The target was a Sphingomonadales protein annotated as polyketide cyclase / dehydrase and lipid transport.

Target sequence: MRFTAPFGLAMIGGAALAAAAPADAEVVSASAGAFEISRSITAPVTPDAAYGALGHVGRWWSSAHSYSGNAANMTLNLHAGGCFCEKLADGGSIEHMRVIAARPGRLLRLSGALGPLQAEAVAGVMSWTLTADPAGVRIVQTYSVSGHIRGGAGKIAPAVDQVMGEQLQRLADYLRAARTP

Starting minibinder sequence: MTEEEIQEAEKELLEGLKKTKNLDEMQMATMFFFDKAKQKSPDPTLTFGFSPEEYDRIMEVVRKFRRENFE

Here is the predicted structure of the unmutated complex.
Amino acid sequence: MRFTAPFGLAMIGGAALAAAAPADAEVVSASAGAFEISRSITAPVTPDAAYGALGHVGRWWSSAHSYSGNAANMTLNLHAGGCFCEKLADGGSIEHMRVIAARPGRLLRLSGALGPLQAEAVAGVMSWTLTADPAGVRIVQTYSVSGHIRGGAGKIAPAVDQVMGEQLQRLADYLRAARTP
Amino acid sequence: MTEEEIQEAEKELLEGLKKTKNLDEMQMATMFFFDKAKQKSPDPTLTFGFSPEEYDRIMEVVRKFRRENFE
């Protein structure tokens, strides 16, 4: 929407393709009360293997972006109603998100306000969509948040995109390392 | 980055963390720090503008702060 109007690219006849831009747009949209981010990667494993790896979240998520300081305290159960949760050292726990759709090798969709956004009055939906690719699997990660964010959604969206992008890259690295041996 | 630059980044992060009152604010401050760091050094081969060793040092500041203040 905001990508074309002010430019004078009027004569890029063939649909003004963003072919030179990365296929994985980072912040897709942002407004006062909502944002959407999207990123993708490919990895040389099957969609089924990549899907299973999502459930090993404690092995690829960054400990620095965990409440406990240790990603090994995180779990992700791959079924509807499954918890993306984290145990804390004091016996407490965090529900980052809850699985609302699970289609092995194809889709994992979660509802929740991941991490520190859960202290805001927001609703969030995250998905990993997996499709077969000649080189293995393509994984598209999306995260959409709507509601009241103190300081405004537009201000926080770039930072959220960077954190989520790091996690997707870690997943890709995890998948590549698992294939190497 | 020079050692002096890394130490300054560590101090900047710690100063932001000291303003936080709970785990939610701590995670938010960490997020903003990395976003700012990426804006200063957009080299796509680095993690938020840090080499792997530099990134591990920066992240240890966060882990240590958490252990000392929220555990």

All structures and binding effects described here were predicted by computation, not measured in a laboratory.

Swapping the binder's tyrosine 55 to alanine was computed to be neutral, and the starting design was kept. This position in helix 3 lost its hydrogen bond to the target's Glu166. Elsewhere on the binder, Phe48 left target Gln162, while Lys38 reached it and Thr47 engaged both Gln162 and Glu166. Those gains may have offset the loss.

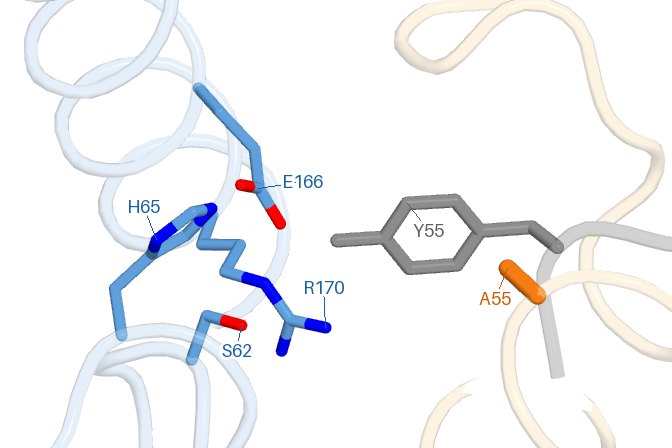
Tyrosine 55 to alanine near target Ser62, Glu166 and Arg170, with the old side chain gray, the new one orange and target residues blue. These views use one predicted model apiece and draw its polar contacts as dashes; the text goes by what most predictions agree on, which may be fewer bonds.

Changing leucine 23 to tyrosine, in the binder's helix 2, was computed to be strongly unfavorable and was dropped. Leucine had rested against Tyr67 in a target loop, whereas the mutant could not be placed reliably on the target. A larger, rigid ring probably did not fit there.

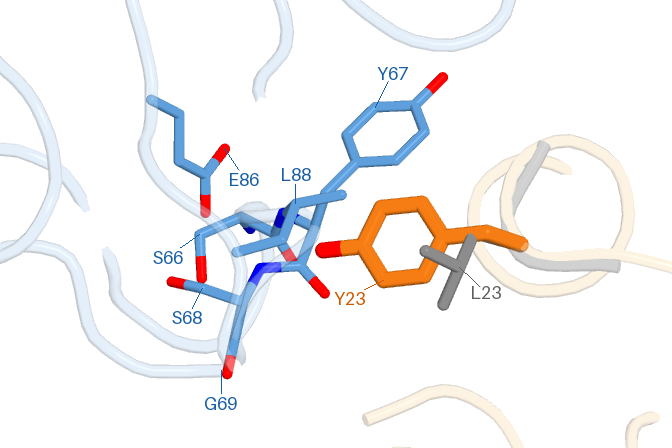
Leucine 23 to tyrosine, overlaid on the earlier pose, near target Tyr67 and Leu88.

The swap of binder aspartate 24 to asparagine was computed to be highly unfavorable. In helix 2, aspartate had hydrogen-bonded to target Tyr67 and lain against both that residue and Ala119. The mutant had no dependable predicted binding mode and was discarded. Asparagine is almost the same size but uncharged, which suggested that the carboxylate, a stronger hydrogen-bond acceptor, mattered.

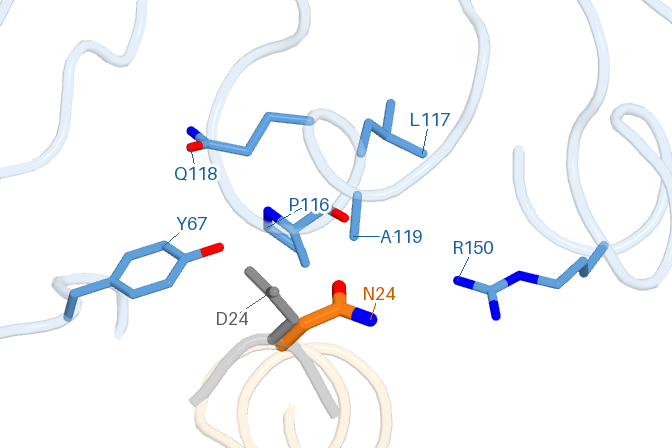
Aspartate 24 to asparagine, overlaid on the earlier pose, near target Tyr67 and Ala119.

Taking binder leucine 23 to tryptophan was computed to be very unfavorable, so leucine stayed. No trustworthy complex emerged to show what became of the contact with target Tyr67. As with tyrosine, excess bulk beside the target loop was a plausible cause.

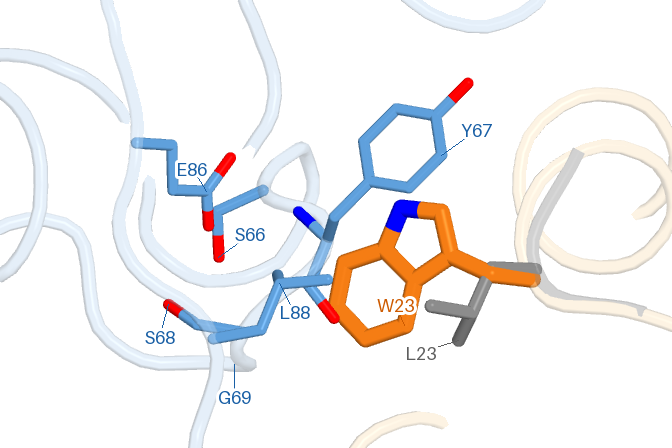
Leucine 23 to tryptophan, overlaid on the earlier pose, near target Tyr67 and Leu88.

The mutant changing valine 62 to isoleucine, in the binder's helix 3, was computed to be favorable and became the best design so far. Neither side chain touched the target consistently, but binder Phe34 now met target Ala64, and binder Met59 met target Ser63. The extra carbon may have acted indirectly, adjusting how the two helices sat against that loop.

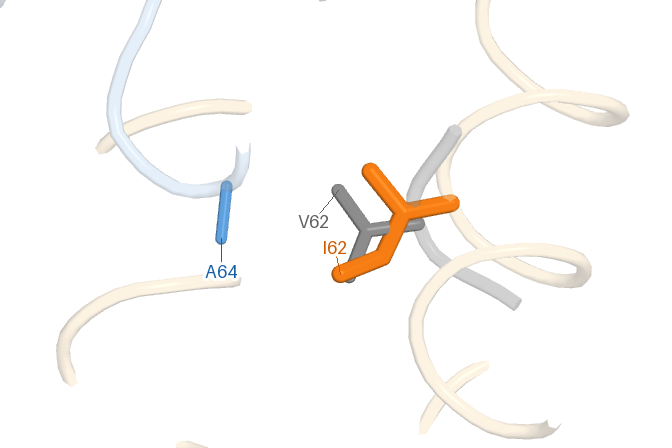
Valine 62 to isoleucine, beside target Ala64.

With Ile62 in place, swapping binder aspartate 35 to glutamate was computed to make no real difference and was not kept. This helix 2 residue still touched target Ala159, and its longer side chain also reached Pro158. Extending the same charge along the target helix brought no evident benefit.

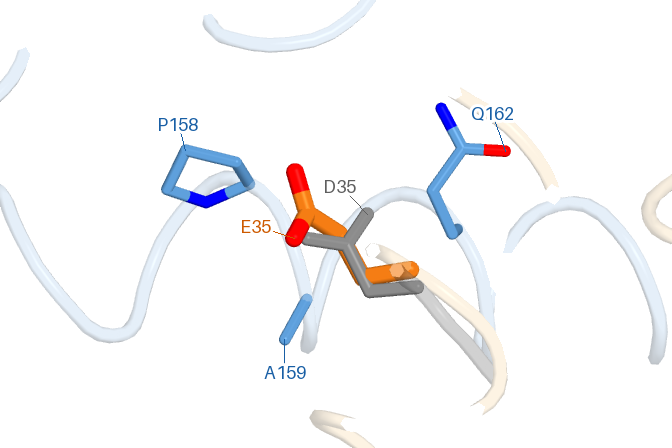
Aspartate 35 to glutamate, near target Pro158, Ala159 and Gln162.

Converting binder aspartate 24 to leucine was computed to be strongly unfavorable and was rejected. The mutant's position on the target was uncertain. A leucine side chain cannot reproduce the hydrogen bond to target Tyr67, so the result fitted a need for the carboxylate.

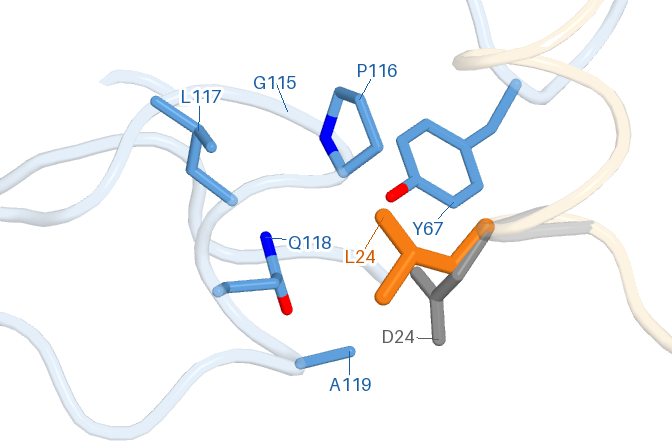
Aspartate 24 to leucine, overlaid on the earlier pose, near target Tyr67, Pro116 and Ala119.

In the binder's helix 2, phenylalanine 32 to isoleucine was computed to be neutral, and phenylalanine was retained. The ring had lain against target Ile156 and Ala159, while isoleucine made no lasting contact with the target. Those hydrophobic contacts therefore seemed to contribute little.

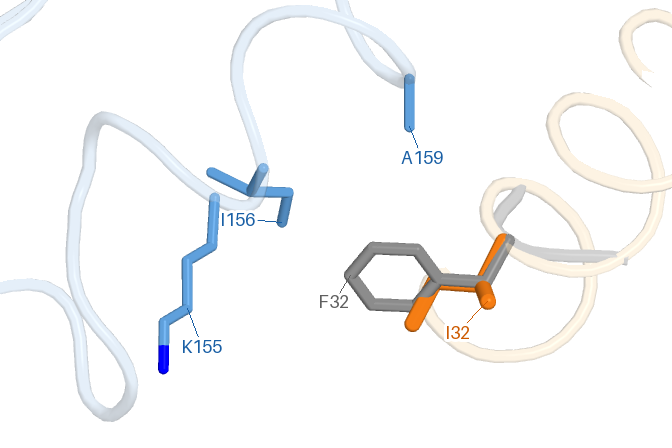
Phenylalanine 32 to isoleucine, near target Lys155, Ile156 and Ala159.

Further along that helix, lysine 38 to valine was computed to be unfavorable and was set aside. Lysine had only grazed target Gln162. Valine met it more fully, but binder Met28 and Met31 both lost touch with target Ile156. Valine branches close to the backbone and suits helices poorly, so it may have disturbed the seating of helix 2.

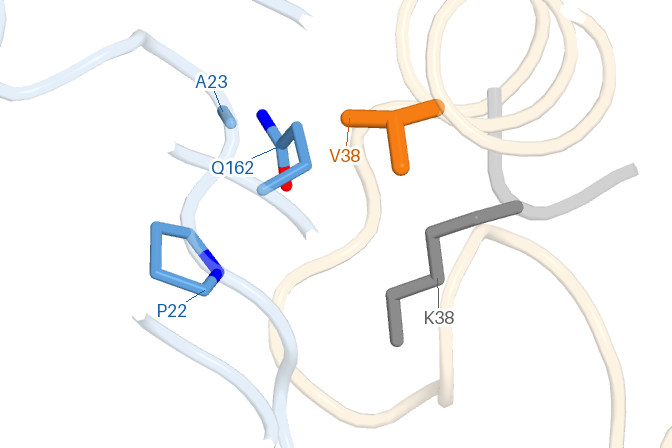
Lysine 38 to valine, near target Pro22, Ala23 and Gln162.

The swap of binder leucine 23 to phenylalanine was computed to be markedly unfavorable and was not adopted. Where leucine had sat against target Tyr67, the mutant gave no credible arrangement of the two proteins. Phenylalanine has no polar group, so size or shape seemed the likeliest problem shared by all three aromatic rings.

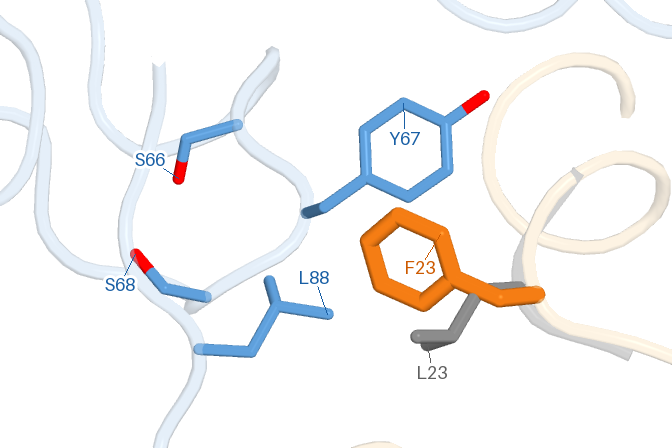
Leucine 23 to phenylalanine, overlaid on the earlier pose, near target Tyr67 and Leu88.

Changing methionine 59 to leucine in the binder's helix 3 was computed to be favorable, and Leu59 joined Ile62 in the best design so far. Both methionine and leucine touched target Ser63 and Ala64. Nearby, binder Arg63 took over from Arg66 against target Gly69 and formed a hydrogen bond to its backbone. The less flexible leucine may have steadied the helix along this loop.

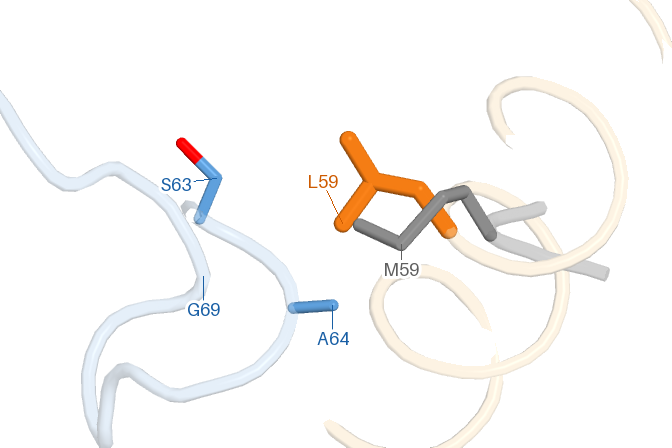
Methionine 59 to leucine, near target Ser63, Ala64 and Gly69.

In a binder loop, phenylalanine 48 to threonine was computed to be favorable and was carried forward with Leu59 and Ile62. Threonine kept the contact with target Glu166 but gave up Gln162. Binder Lys38 then settled against Gln162, while binder Thr47 hydrogen-bonded to it through the backbone and touched target Gln169. Removing the bulky ring may have let the loop fit this polar stretch of target helix more closely.

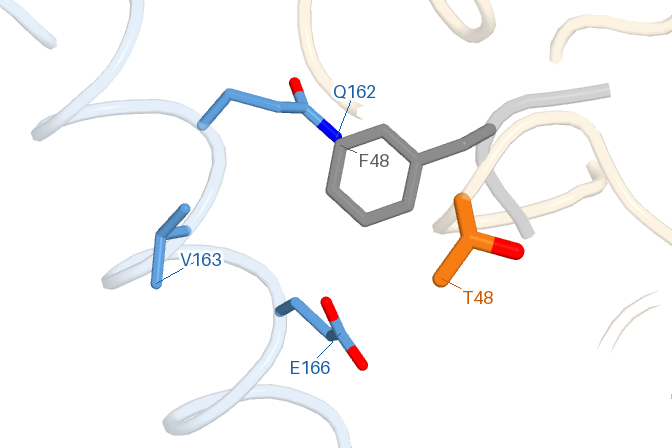
Phenylalanine 48 to threonine, near target Gln162, Val163 and Glu166.

The neighboring swap, threonine 47 to proline, was computed to be neutral and was left out. The binder's backbone hydrogen bond to target Gln162 and its contact with Gln169 survived, although the contact with Glu166 disappeared. The loop apparently tolerated proline's rigidity.

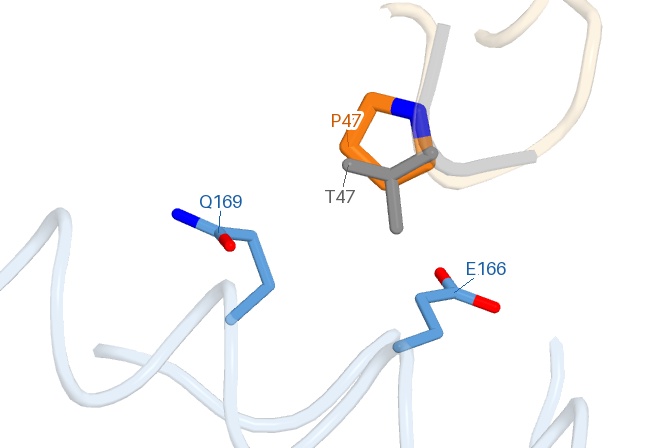
Threonine 47 to proline, near target Glu166 and Gln169.

Repeated on the best design so far, binder aspartate 24 to leucine was again computed to be strongly unfavorable and was dropped. Aspartate had still been hydrogen-bonded to target Tyr67 and touching Ala119, and without it the modelled complex was unreliable. The gains at binder positions 48 and 59 did not compensate.

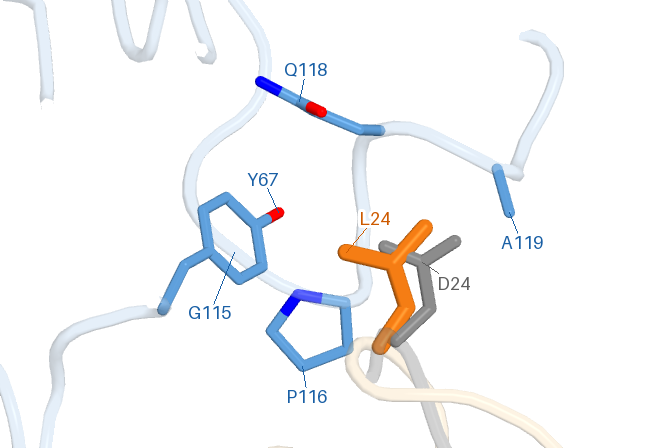
Aspartate 24 to leucine, near target Tyr67, Pro116 and Ala119.

Swapping binder aspartate 24 to glutamine was computed to be highly unfavorable, so aspartate remained. Glutamine could in principle hydrogen-bond to target Tyr67, yet no convincing placement was found. Together with asparagine and leucine, it suggested that neither polarity nor similar size could substitute for the charged group.

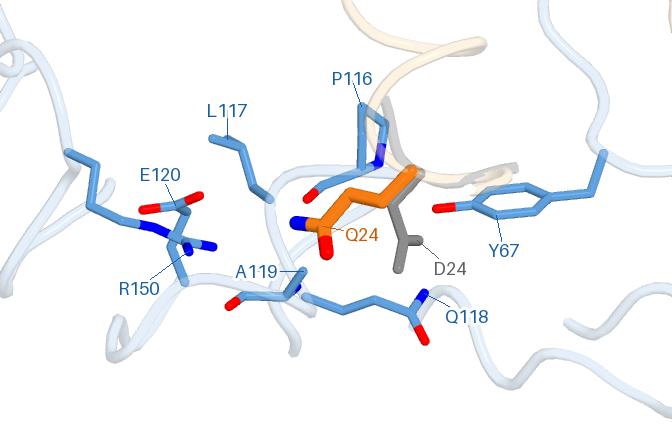
Aspartate 24 to glutamine, overlaid on the earlier pose, near target Tyr67, Ala119 and Arg150.

For methionine 28 to isoleucine, in the binder's helix 2, the effect was computed to be negligible, and methionine was kept. Isoleucine stayed against target Pro116 but no longer reached Ile156. The longer reach of methionine seemed dispensable here.

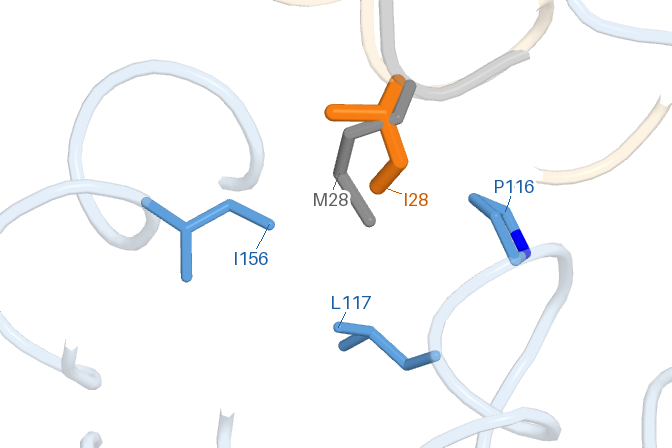
Methionine 28 to isoleucine, near target Pro116, Leu117 and Ile156.

The helix 3 mutant taking binder arginine 63 to asparagine was computed to be neutral and was not carried forward. Asparagine preserved the hydrogen bond to the backbone of target Gly69 without lying against that residue, and binder Ile62 lost a contact it had by then acquired with target Ala64. A backbone partner needs no opposing charge, which may explain why an amide sufficed.

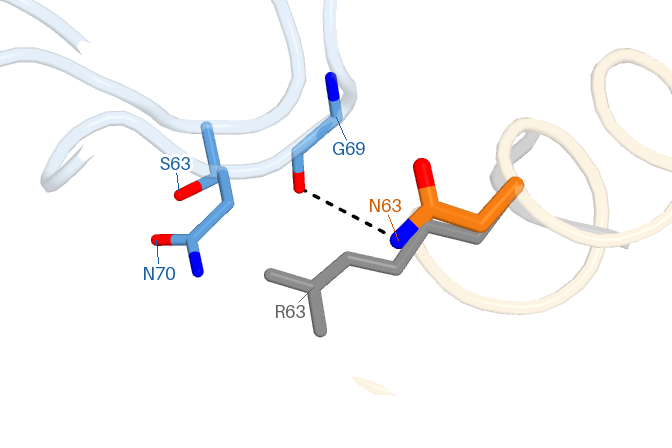
Arginine 63 to asparagine, near target Ser63, Gly69 and Asn70.

Changing the binder's loop residue threonine 47 to glutamate was computed to leave binding about the same, and threonine stayed. Glutamate retained the backbone hydrogen bond to target Gln162 and the contacts with Glu166 and Gln169, and added a salt bridge to target Arg39. The cost of shedding water, or repulsion from Glu166, may have cancelled that gain.

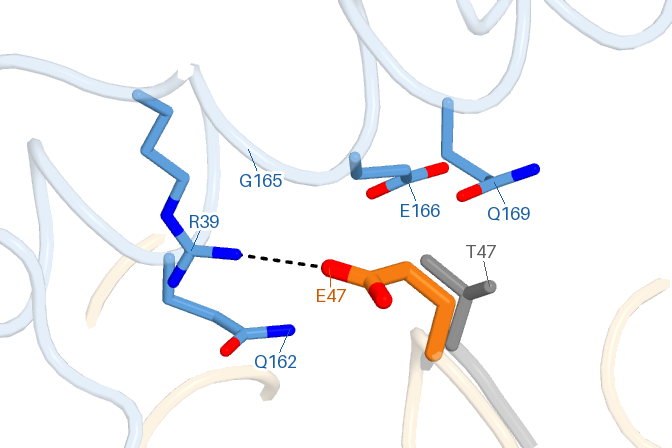
Threonine 47 to glutamate, near target Arg39, Gln162, Glu166 and Gln169.

The best design overall combined valine 62 to isoleucine, methionine 59 to leucine and phenylalanine 48 to threonine. It was computed to be far more favorable than the start, with a confidently predicted interface.

Final sequence: MTEEEIQEAEKELLEGLKKTKNLDEMQMATMFFFDKAKQKSPDPTLTTGFSPEEYDRILEVIRKFRRENFE

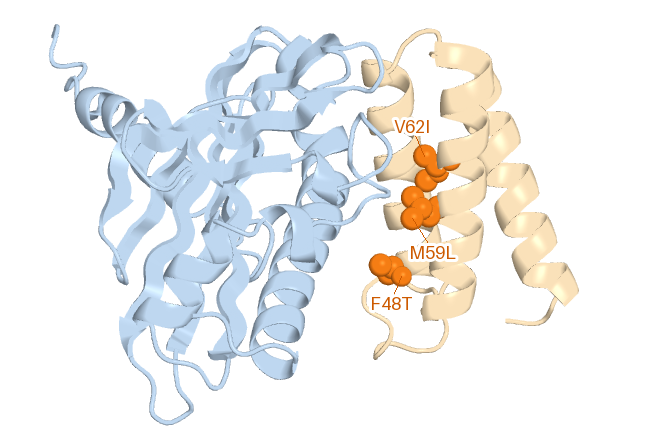
The final complex, with the target pale blue, the binder pale orange and the side chains that differ from the start as orange spheres.

The predictions favored a binder that met target Tyr67 with a medium-sized aliphatic side chain, Leu23, and a short carboxylate, Asp24. Along the same helix, Met31 covered the hydrophobic target residues Ile156, Ala159, Val160 and Val163, although its importance was not tested by a swap. In helix 3, branched hydrophobic Leu59 and Ile62 were preferred beside target Ala64, while binder Arg63 and Arg66 hydrogen-bonded to that loop's backbone. Binder Tyr55 ended up hydrogen-bonded to target Ser62, Glu166 and Arg170, though it had been dispensable in the starting design. Facing target Glu166, the small, polar Thr48 was preferred to phenylalanine.

The predictions argued against aromatic rings at binder position 23, uncharged replacements at 24 and valine at 38. Positions 28, 32, 35, 47 and 63 tolerated the swaps tried without gaining from them, so an added contact, even a salt bridge, did not by itself improve predicted binding.